# Substitutions in a nanobody designed against ClpS

The starting design is a nanobody (VHH) that sits on a largely helical surface of ClpS, the ATP-dependent Clp protease adapter protein of Streptomyces coelicolor. All structures are computed, and every outcome is a prediction from scoring a modeled interface, with nothing measured.

Target: MEIEKTESAEEVFAVPEPDVPWVTIVHNDPVNLMSYVTYVFQSYFGYSKDKATKLMMDVHHKGRAVVSSGSREEMERDVQAMHGYGLWATLQQDRK

Starting design: QVQLVETGGGLVQPGGSLRLSCTASGFTVSNASMHWVRQAPGKGLEWLSGILAGSGETFYADSVKGRFTISRDNAKNTLYLQMNSLQPDDTAVYFCAKVPTRRDPPPRPYWGQGTQVTVSS

The two are predicted to dock like this:
């Protein structure tokens, strides 16, 4: 016995707020050295060697890695920083 | 105010050695990640070596690994690049840089003026 809540069907305000985080994605680039990419991930993001290496290996072997997530403004800043390091990076929403 | 001054360049014969210095002001070198890059005539920038803030873990491009050594001296607030077994292909202007972190708004690098290294007979 399950009663459908009329409150849901009658909701005066629908709040489809896209509270979906943004991500920065670094893509594989045949010009950049694996050691350089690892160095950038550690120096800019402050990641451990293990995490930076894992992300670098994903870039190299899987073609891309999500390197950070957060607000659009934070991810725009991270993308611009990656571009300043000469890395190929893009911004998108992390829709799951 | 962040400033970086490279010195130690010059003319050296193939097989020779030089040590470049990068004297920093406006920040403590051990608190920053730093790297060396070079620009050969008519070429783009080539990353050579980096050193992490705090830990001091070092990184090298394959082209210089085993020949070049990055280090720092916190008492002199100076970054070094020891270059051994130099060849004509190493001829370039060498720059040091303080690199940004996420916590540096705006995140931008700071560069020195560069020092010329010429490897020739």
């Amino acid at each position: 016995m399950e009663i459908e809540k009329t409150e849901s069907a009658e909701e005066v305000f629908a709040v489809p707020e896209p509270d979906v985080p943004w991500v920065t994605i670094v893509h594989n680039d045949p010009v950049n050295l694996m050691s350089y990419v690892t160095y950038v991930f550690q120096s800019y993001f402050g990641y451990s060697k293990d995490k930076a290496t894992k992300l670098m290996m994903d870039v190299h072997h899987k073609g891309r890695a999500v390197v950070s997530s957060g607000s659009r403004e934070e991810m725009e800043r991270d993308v611009q920083a990656m571009h300043g390091y000469g890395l190929w990076a893009t911004l998108q929403q992390d829709r799951k | 105010q962040v400033q970086l001054v490279e010195t130690g360049g010059g003319l050296v014969q193939p097989g020779g050695s030089l040590r470049l210095s990068c004297t920093a002001s406006g920040f403590t070198v051990s608190n920053a990640s730093m790297h060396w890059v070079r620009q050969a005539p008519g070429k783009g920038l080539e990353w050579l070596s980096g050193i992490l803030a705090g830990s001091g873990e070092t990184f090298y491009a394959d082209s210089v690994k085993g020949r070049f050594t990055i280090s720092r001296d916190n008492a002199k607030n100076t970054l070094y690049l020891q270059m051994n077994s130099l060849q004509p292909d190493d001829t370039a202007v060498y720059f040091c840089a303080k690199v940004p972190t996420r916590r540096d708004p705006p995140p931008r690098p700071y560069w020195g003026q560069g020092t010329q290294v010429t490897v020739s007979s």

Numbering is sequential along each chain and follows no antibody scheme. Binder His35 (CDR1), Trp47 (framework), Leu52 and Phe59 (both CDR2) gather around target Tyr39, which hydrogen-bonds to the backbone of binder Met34. In CDR3, Val99 and Pro100 rest on target Tyr85, while Arg102 lies against target Tyr44 and Phe45. Salt bridges join binder Glu57 to target Lys49 and binder Arg102 to target Asp78.

Each design is made from, and compared with, the best so far, called the parent.

## 1. F59Q/R102M/P107H

F59Q/R102M/P107H is far inferior to the starting design by the score. It removes the CDR2 ring that covers target Thr38 and Tyr39 and the CDR3 charge that pairs with target Asp78, and replaces a peripheral proline. The variant cannot be placed reliably on ClpS, and no single substitution can be blamed.

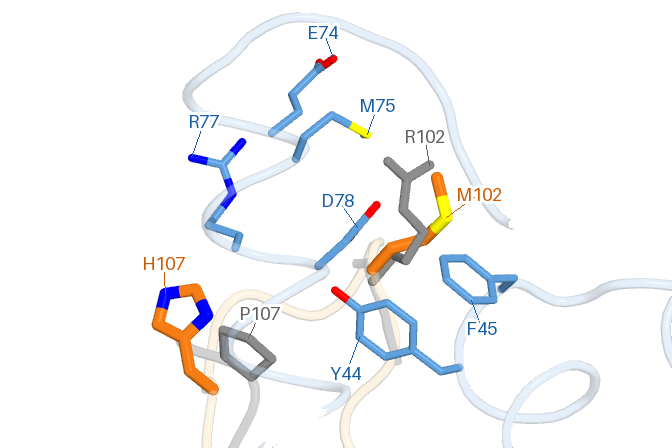
R102M and P107H near target Tyr44, Phe45, Arg77 and Asp78, with old side chains gray, new ones orange and target residues blue. Here and below, any dashes link polar atoms that lie close in one sampled model; the text counts only contacts that most of the models share.

## 2. M34F/G50T/T101I

M34F/G50T/T101I also scores as far inferior. In the parent, Met34 bonds to target Tyr39 through its backbone, Gly50 grazes the same tyrosine, and Thr101 brushes target Ser43 and Tyr44. Each CDR gains bulk, so crowding is plausible, but there is no dependable pose to confirm it.

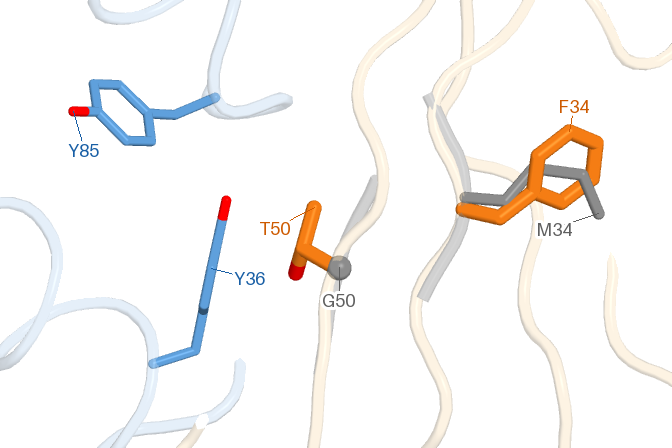
G50T and M34F with target Tyr36 and Tyr85, the old binder overlaid on the new pose.

## 3. P109F

P109F is superior by the score and becomes the parent. Pro109 in CDR3 has no lasting contact, whereas phenylalanine lies against target Gly84 and Tyr85. Glycine leaves a helix surface exposed, and covering it with a nonpolar group probably helps. Binder Ser33 and His35 also gain hydrogen bonds to target Ser43 and Tyr39, respectively.

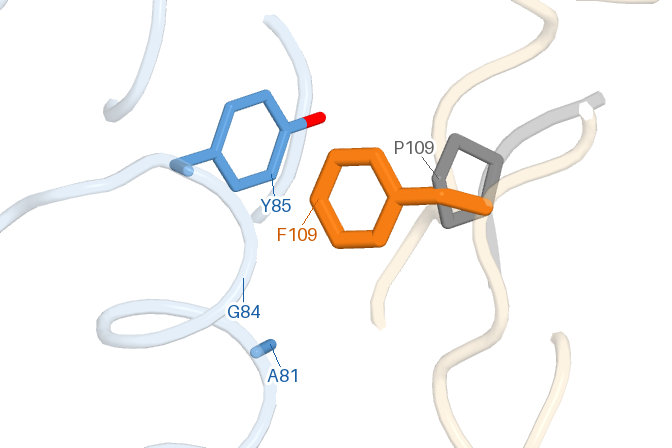
P109F with target Ala81, Gly84 and Tyr85.

## 4. S33T/H35S/P100V

With S33T/H35S/P100V, the score is far inferior. The parent uses Ser33 to bond to target Ser43, His35 to engage target Tyr39 and Tyr85, and Pro100 to hold that same Tyr85. Losing the histidine ring or the proline's rigidity could matter, but the new pose is too uncertain to say.

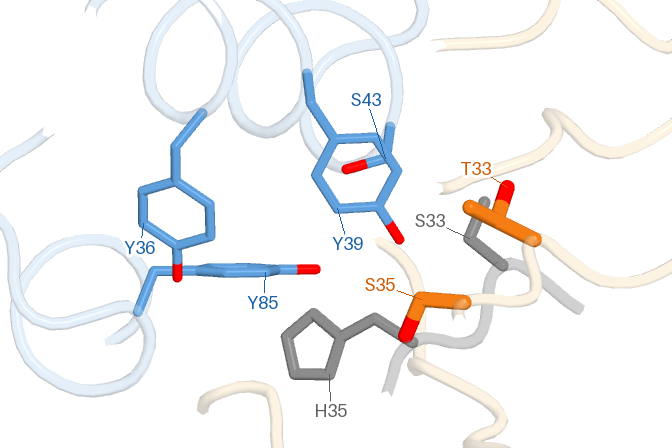
H35S and S33T with target Tyr36, Tyr39, Ser43 and Tyr85.

## 5. V99G

V99G is inferior by the score and is set aside. Valine in CDR3 presses against target Tyr85, which glycine hardly reaches. Binder Pro100 gains contact with target Tyr44, but binder Pro107 loses target Arg77. Reduced nonpolar packing may be the cost in this parent.

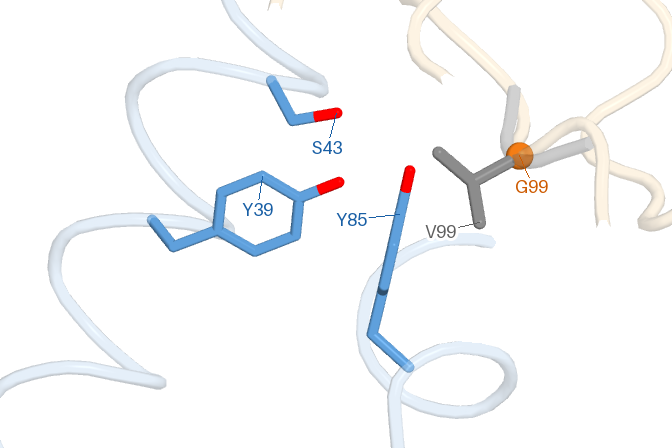
V99G with target Tyr39, Ser43 and Tyr85.

## 6. L52I/P105D/F109I

L52I/P105D/F109I scores about level with the parent, which is retained. Ile52 keeps leucine's contacts with target Tyr39, Gln42 and Ser43. Asp105 forms a salt bridge with target Arg77, which proline only grazed, while Ile109 largely withdraws from target Gly84 and Tyr85. The effects may cancel, or each may be small.

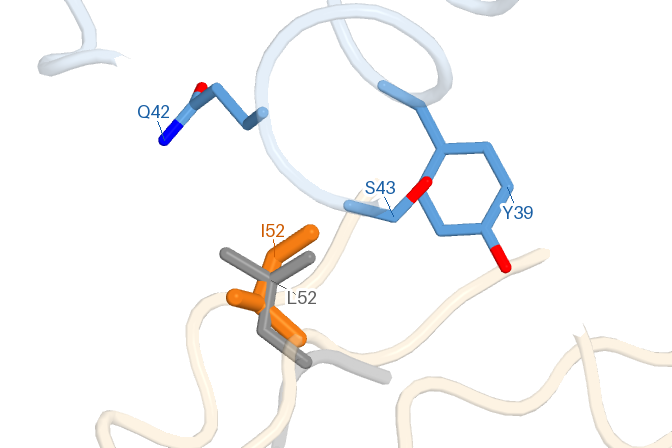
L52I with target Tyr39, Gln42 and Ser43.

## 7. P107L

By the score, P107L is slightly superior, and it is carried forward. Leucine at this CDR3 position keeps proline's contacts with target Arg77 and Ala81 and trades target Gln80 for Tyr44. Binder Phe59 also picks up target Thr38. Leucine's longer nonpolar reach may account for the small gain.

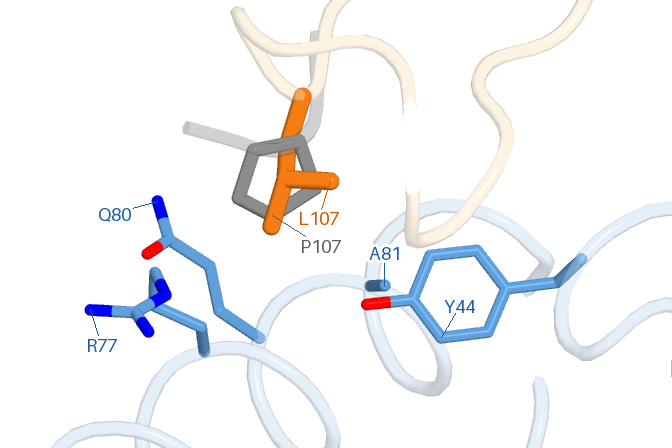
P107L with target Tyr44, Arg77, Gln80 and Ala81.

## 8. G50L

G50L is far inferior by the score. Gly50 in CDR2 lies at the edge of target Tyr39, and the leucine variant yields no trustworthy pose. Together with design 2, which puts threonine here, this suggests there is little room for a side chain.

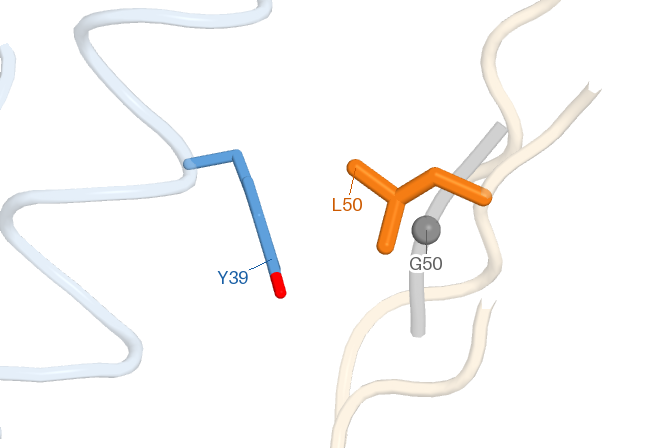
G50L with target Tyr39.

## 9. S30G/V99G/P106D

S30G/V99G/P106D is superior by the score, and all three substitutions enter the parent. Position 30 in CDR1 stays off the interface, Gly99 gives up most contact with target Tyr85, and Asp106 comes just within reach of target Arg77. That arginine gains hydrogen bonds to the backbones of binder Arg102 and Asp104, and binder Glu57 settles against target Lys49.

A more flexible, more acidic CDR3 may fit better around the positive arginine. V99G alone was inferior in an earlier parent, so context may matter, and no one substitution can be credited.

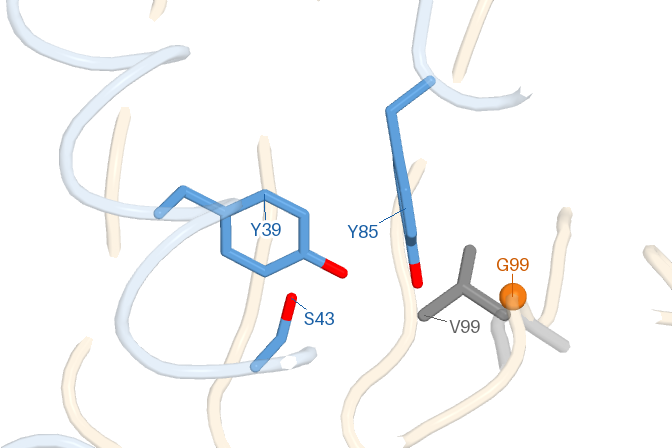
V99G with target Tyr39, Ser43 and Tyr85.

## 10. F109Y

F109Y leaves the score essentially unchanged and is not kept. Tyrosine still meets target Tyr85 but loses target Gly84. Neither the added hydroxyl nor a new backbone hydrogen bond between binder Leu45 and target Met1 brings an evident benefit.

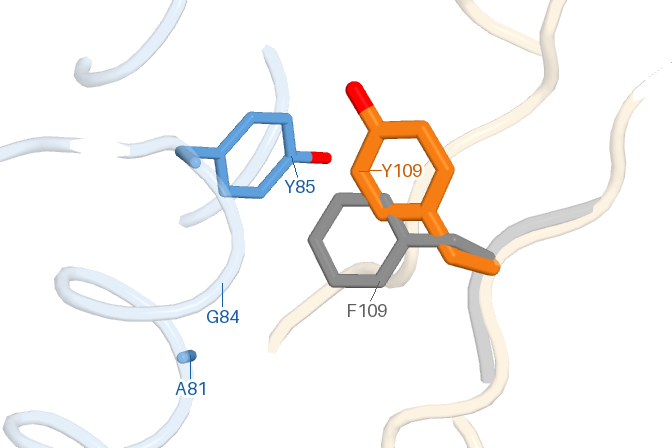
F109Y with target Ala81, Gly84 and Tyr85.

## 11. F109I

F109I is comparable to the parent by the score, so Phe109 stays. Isoleucine covers target Gly84 but no longer rests on target Tyr85. An aromatic ring therefore seems unnecessary at this position.

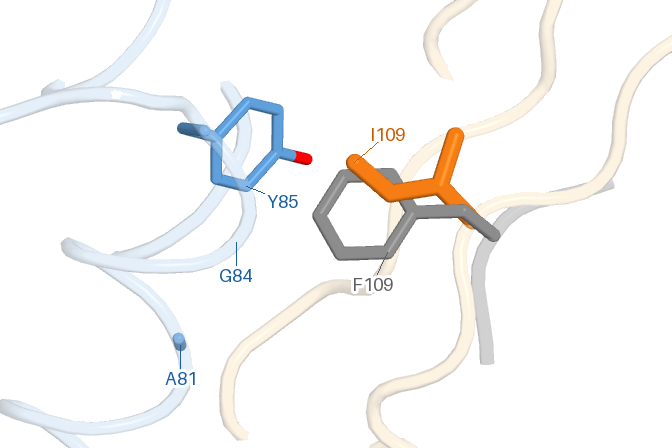
F109I with target Ala81, Gly84 and Tyr85.

## 12. L107E

L107E gives a design that is inferior by the score. Glutamate forms a salt bridge with target Arg77 but gives up leucine's contacts with target Gln80 and Ala81. The backbones of binder Arg102 and Asp104 also lose their bonds to the arginine. An added charge pair thus need not improve a modeled interface.

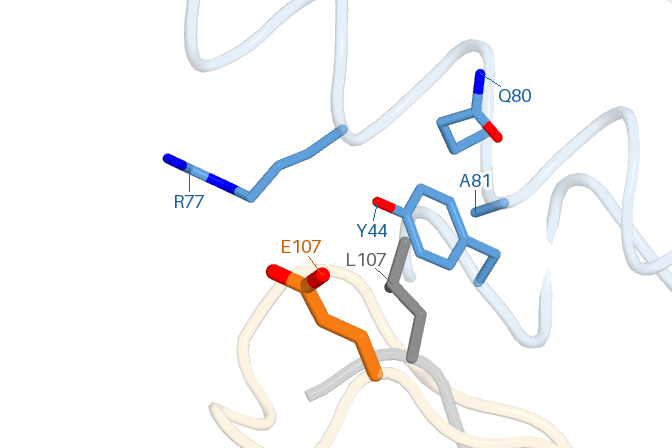
L107E with target Tyr44, Arg77, Gln80 and Ala81.

## 13. S33N/M34T/R108D

S33N/M34T/R108D roughly ties with the parent and is not adopted. Asn33 stays against target Ser43 and adds a hydrogen bond to its backbone. Thr34 preserves the bond to target Tyr39, presumably because it uses the binder's main chain. Position 108 makes no stable contact with either charge.

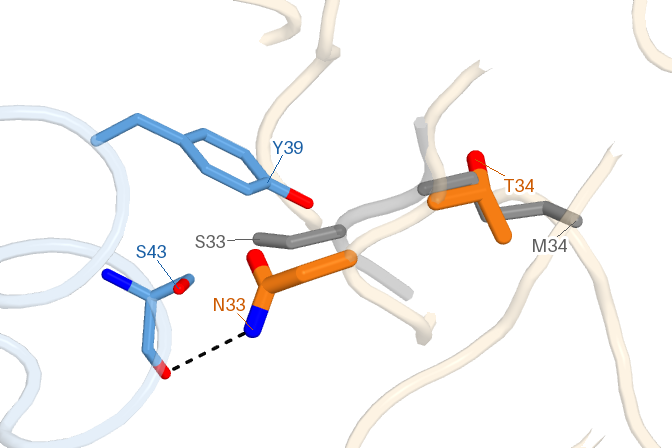
S33N and M34T with target Tyr39 and Ser43.

## 14. P100K

The score rates P100K inferior. Lysine keeps proline's packing and backbone bond with target Tyr85 and adds target Tyr44, but it brings a positive charge close to target Arg77. Repulsion is a likely cost, and a looser CDR3 may be another: binder Arg102 and Leu107 lose packing against target Asp78 and Ala81, respectively.

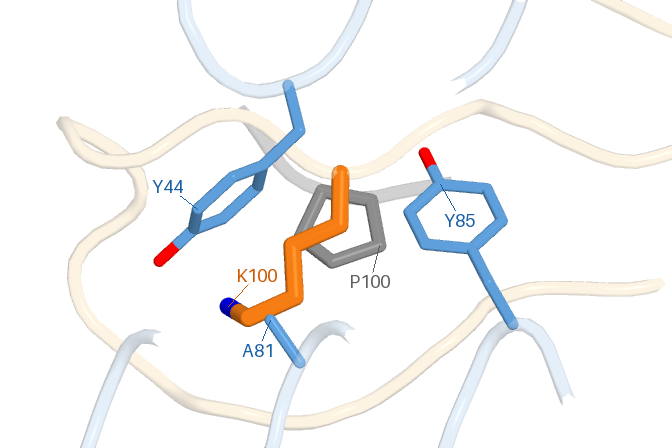
P100K with target Tyr44, Ala81 and Tyr85.

## 15. F109V

F109V makes little difference to the score, and the parent stands. Like isoleucine, valine keeps target Gly84 and lets go of target Tyr85. A small nonpolar group apparently suffices, even though binder Tyr60 also loses its backbone bond to target Ser35.

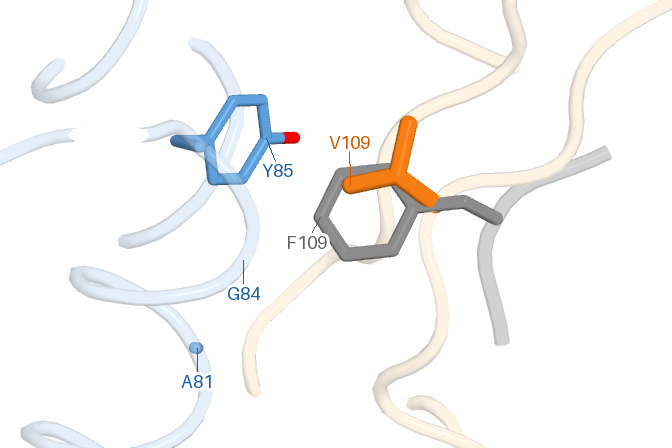
F109V with target Ala81, Gly84 and Tyr85.

## 16. H35Y

H35Y scores on a par with the parent and is not retained. Tyrosine in CDR1 still leans on target Tyr39 but lacks histidine's hydrogen bond to it. Ring packing may matter more than that bond, consistent with the far inferior design that carries Ser35.

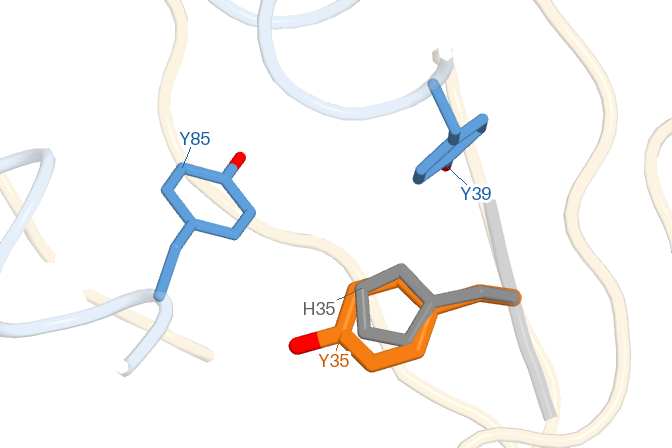
H35Y with target Tyr39 and Tyr85.

## 17. G30R/D106E/L107P

G30R/D106E/L107P is inferior by the score. Position 30 remains out of contact, Glu106 loses aspartate's light touch on target Arg77, and Pro107 keeps target Arg77 and Ala81 but not Gln80. Both CDR3 backbone bonds to the arginine disappear. The result agrees with the slight preference for leucine in design 7, though the substitutions cannot be separated here.

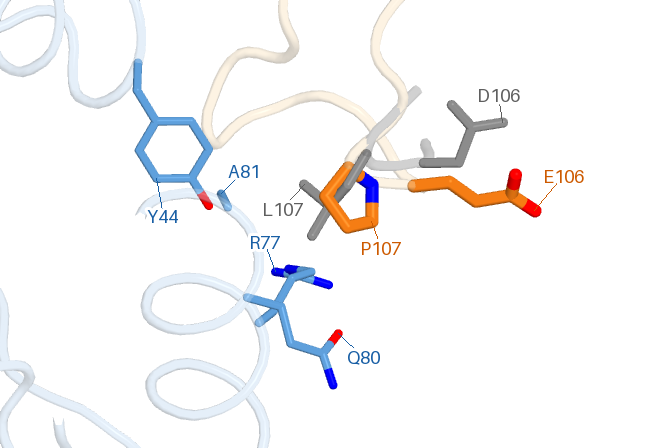
L107P and D106E with target Tyr44, Arg77, Gln80 and Ala81.

## 18. L107D

L107D is about equal to the parent by the score, and Leu107 stays. Aspartate holds none of leucine's contacts with target Arg77, Gln80 and Ala81, and the CDR3 backbone bonds to the arginine are again lost. The contacts do not explain why aspartate is tolerated while glutamate is inferior.

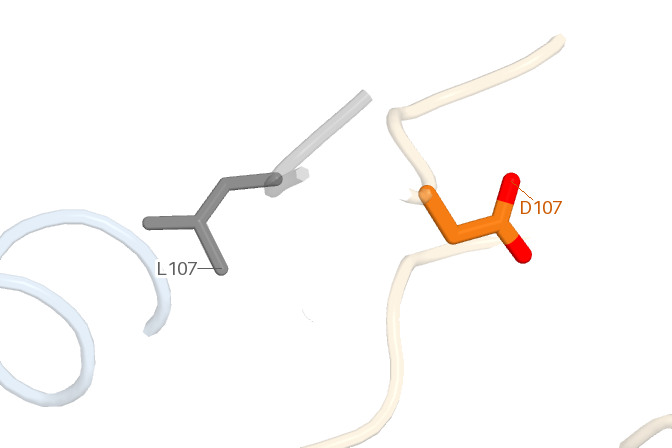
L107D, with the old binder overlaid on the new pose and no target residue near enough to draw.

## 19. R102F

R102F scores much like the parent and is not carried forward. Phenylalanine gives up the salt bridge to target Asp78 but keeps the packing against target Tyr44 and Phe45, and its backbone still bonds to target Tyr44 and Arg77. Packing and main-chain placement seem to count for more here than charge.

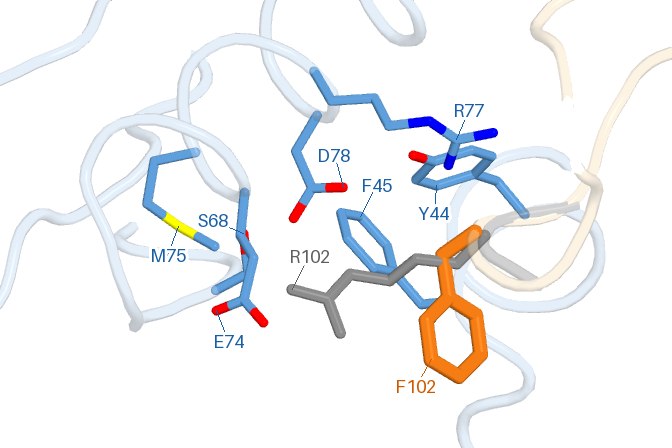
R102F with target Tyr44, Phe45, Arg77 and Asp78.

## The final design and what ClpS favors

Design 9 is the best overall. It carries S30G/V99G/P106D/P107L/P109F, is far superior to the starting design by the score, and has a confidently predicted interface.

Final design: QVQLVETGGGLVQPGGSLRLSCTASGFTVGNASMHWVRQAPGKGLEWLSGILAGSGETFYADSVKGRFTISRDNAKNTLYLQMNSLQPDDTAVYFCAKGPTRRDPDLRFYWGQGTQVTVSS

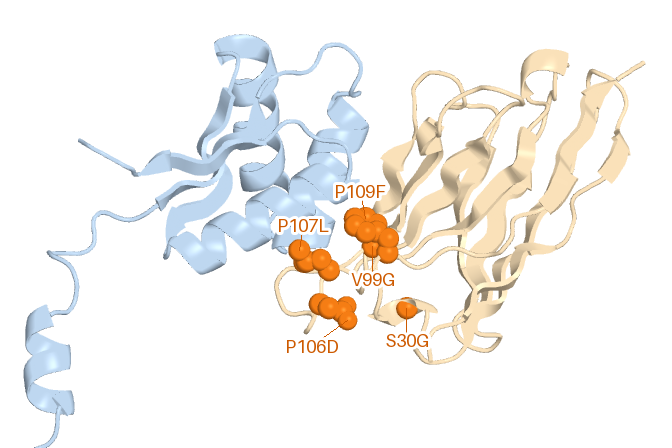
The final complex, with ClpS pale blue, the binder pale orange and side chains that differ from the start as orange spheres.

The predictions favor a binder that surrounds target Tyr39 with rings and nonpolar groups: histidine or tyrosine at 35, Trp47, an aliphatic residue at 52 and Phe59, with glycine left at 50. The backbone of binder residue 34 bonds to this tyrosine, and binder Glu57 pairs with target Lys49.

In CDR3, they favor Pro100 against target Tyr85 and a large side chain at 102, arginine or phenylalanine, against target Tyr44 and Phe45. The clearest isolated gain comes from replacing Pro109 with phenylalanine over target Gly84 and Tyr85, and tyrosine, isoleucine and valine serve about equally. Leucine is slightly preferred to proline at 107, although the tolerance of aspartate suggests that neither its packing nor the backbone bonds to target Arg77 are essential.

The predictions disfavor bulk at binder position 50, lysine at 100 near target Arg77, glutamate at 107, and the combined substitutions that strip the ring from position 35 or 59. New salt bridges to target Arg77 bring no predicted gain in the designs that form them, so close nonpolar packing is the better-supported priority.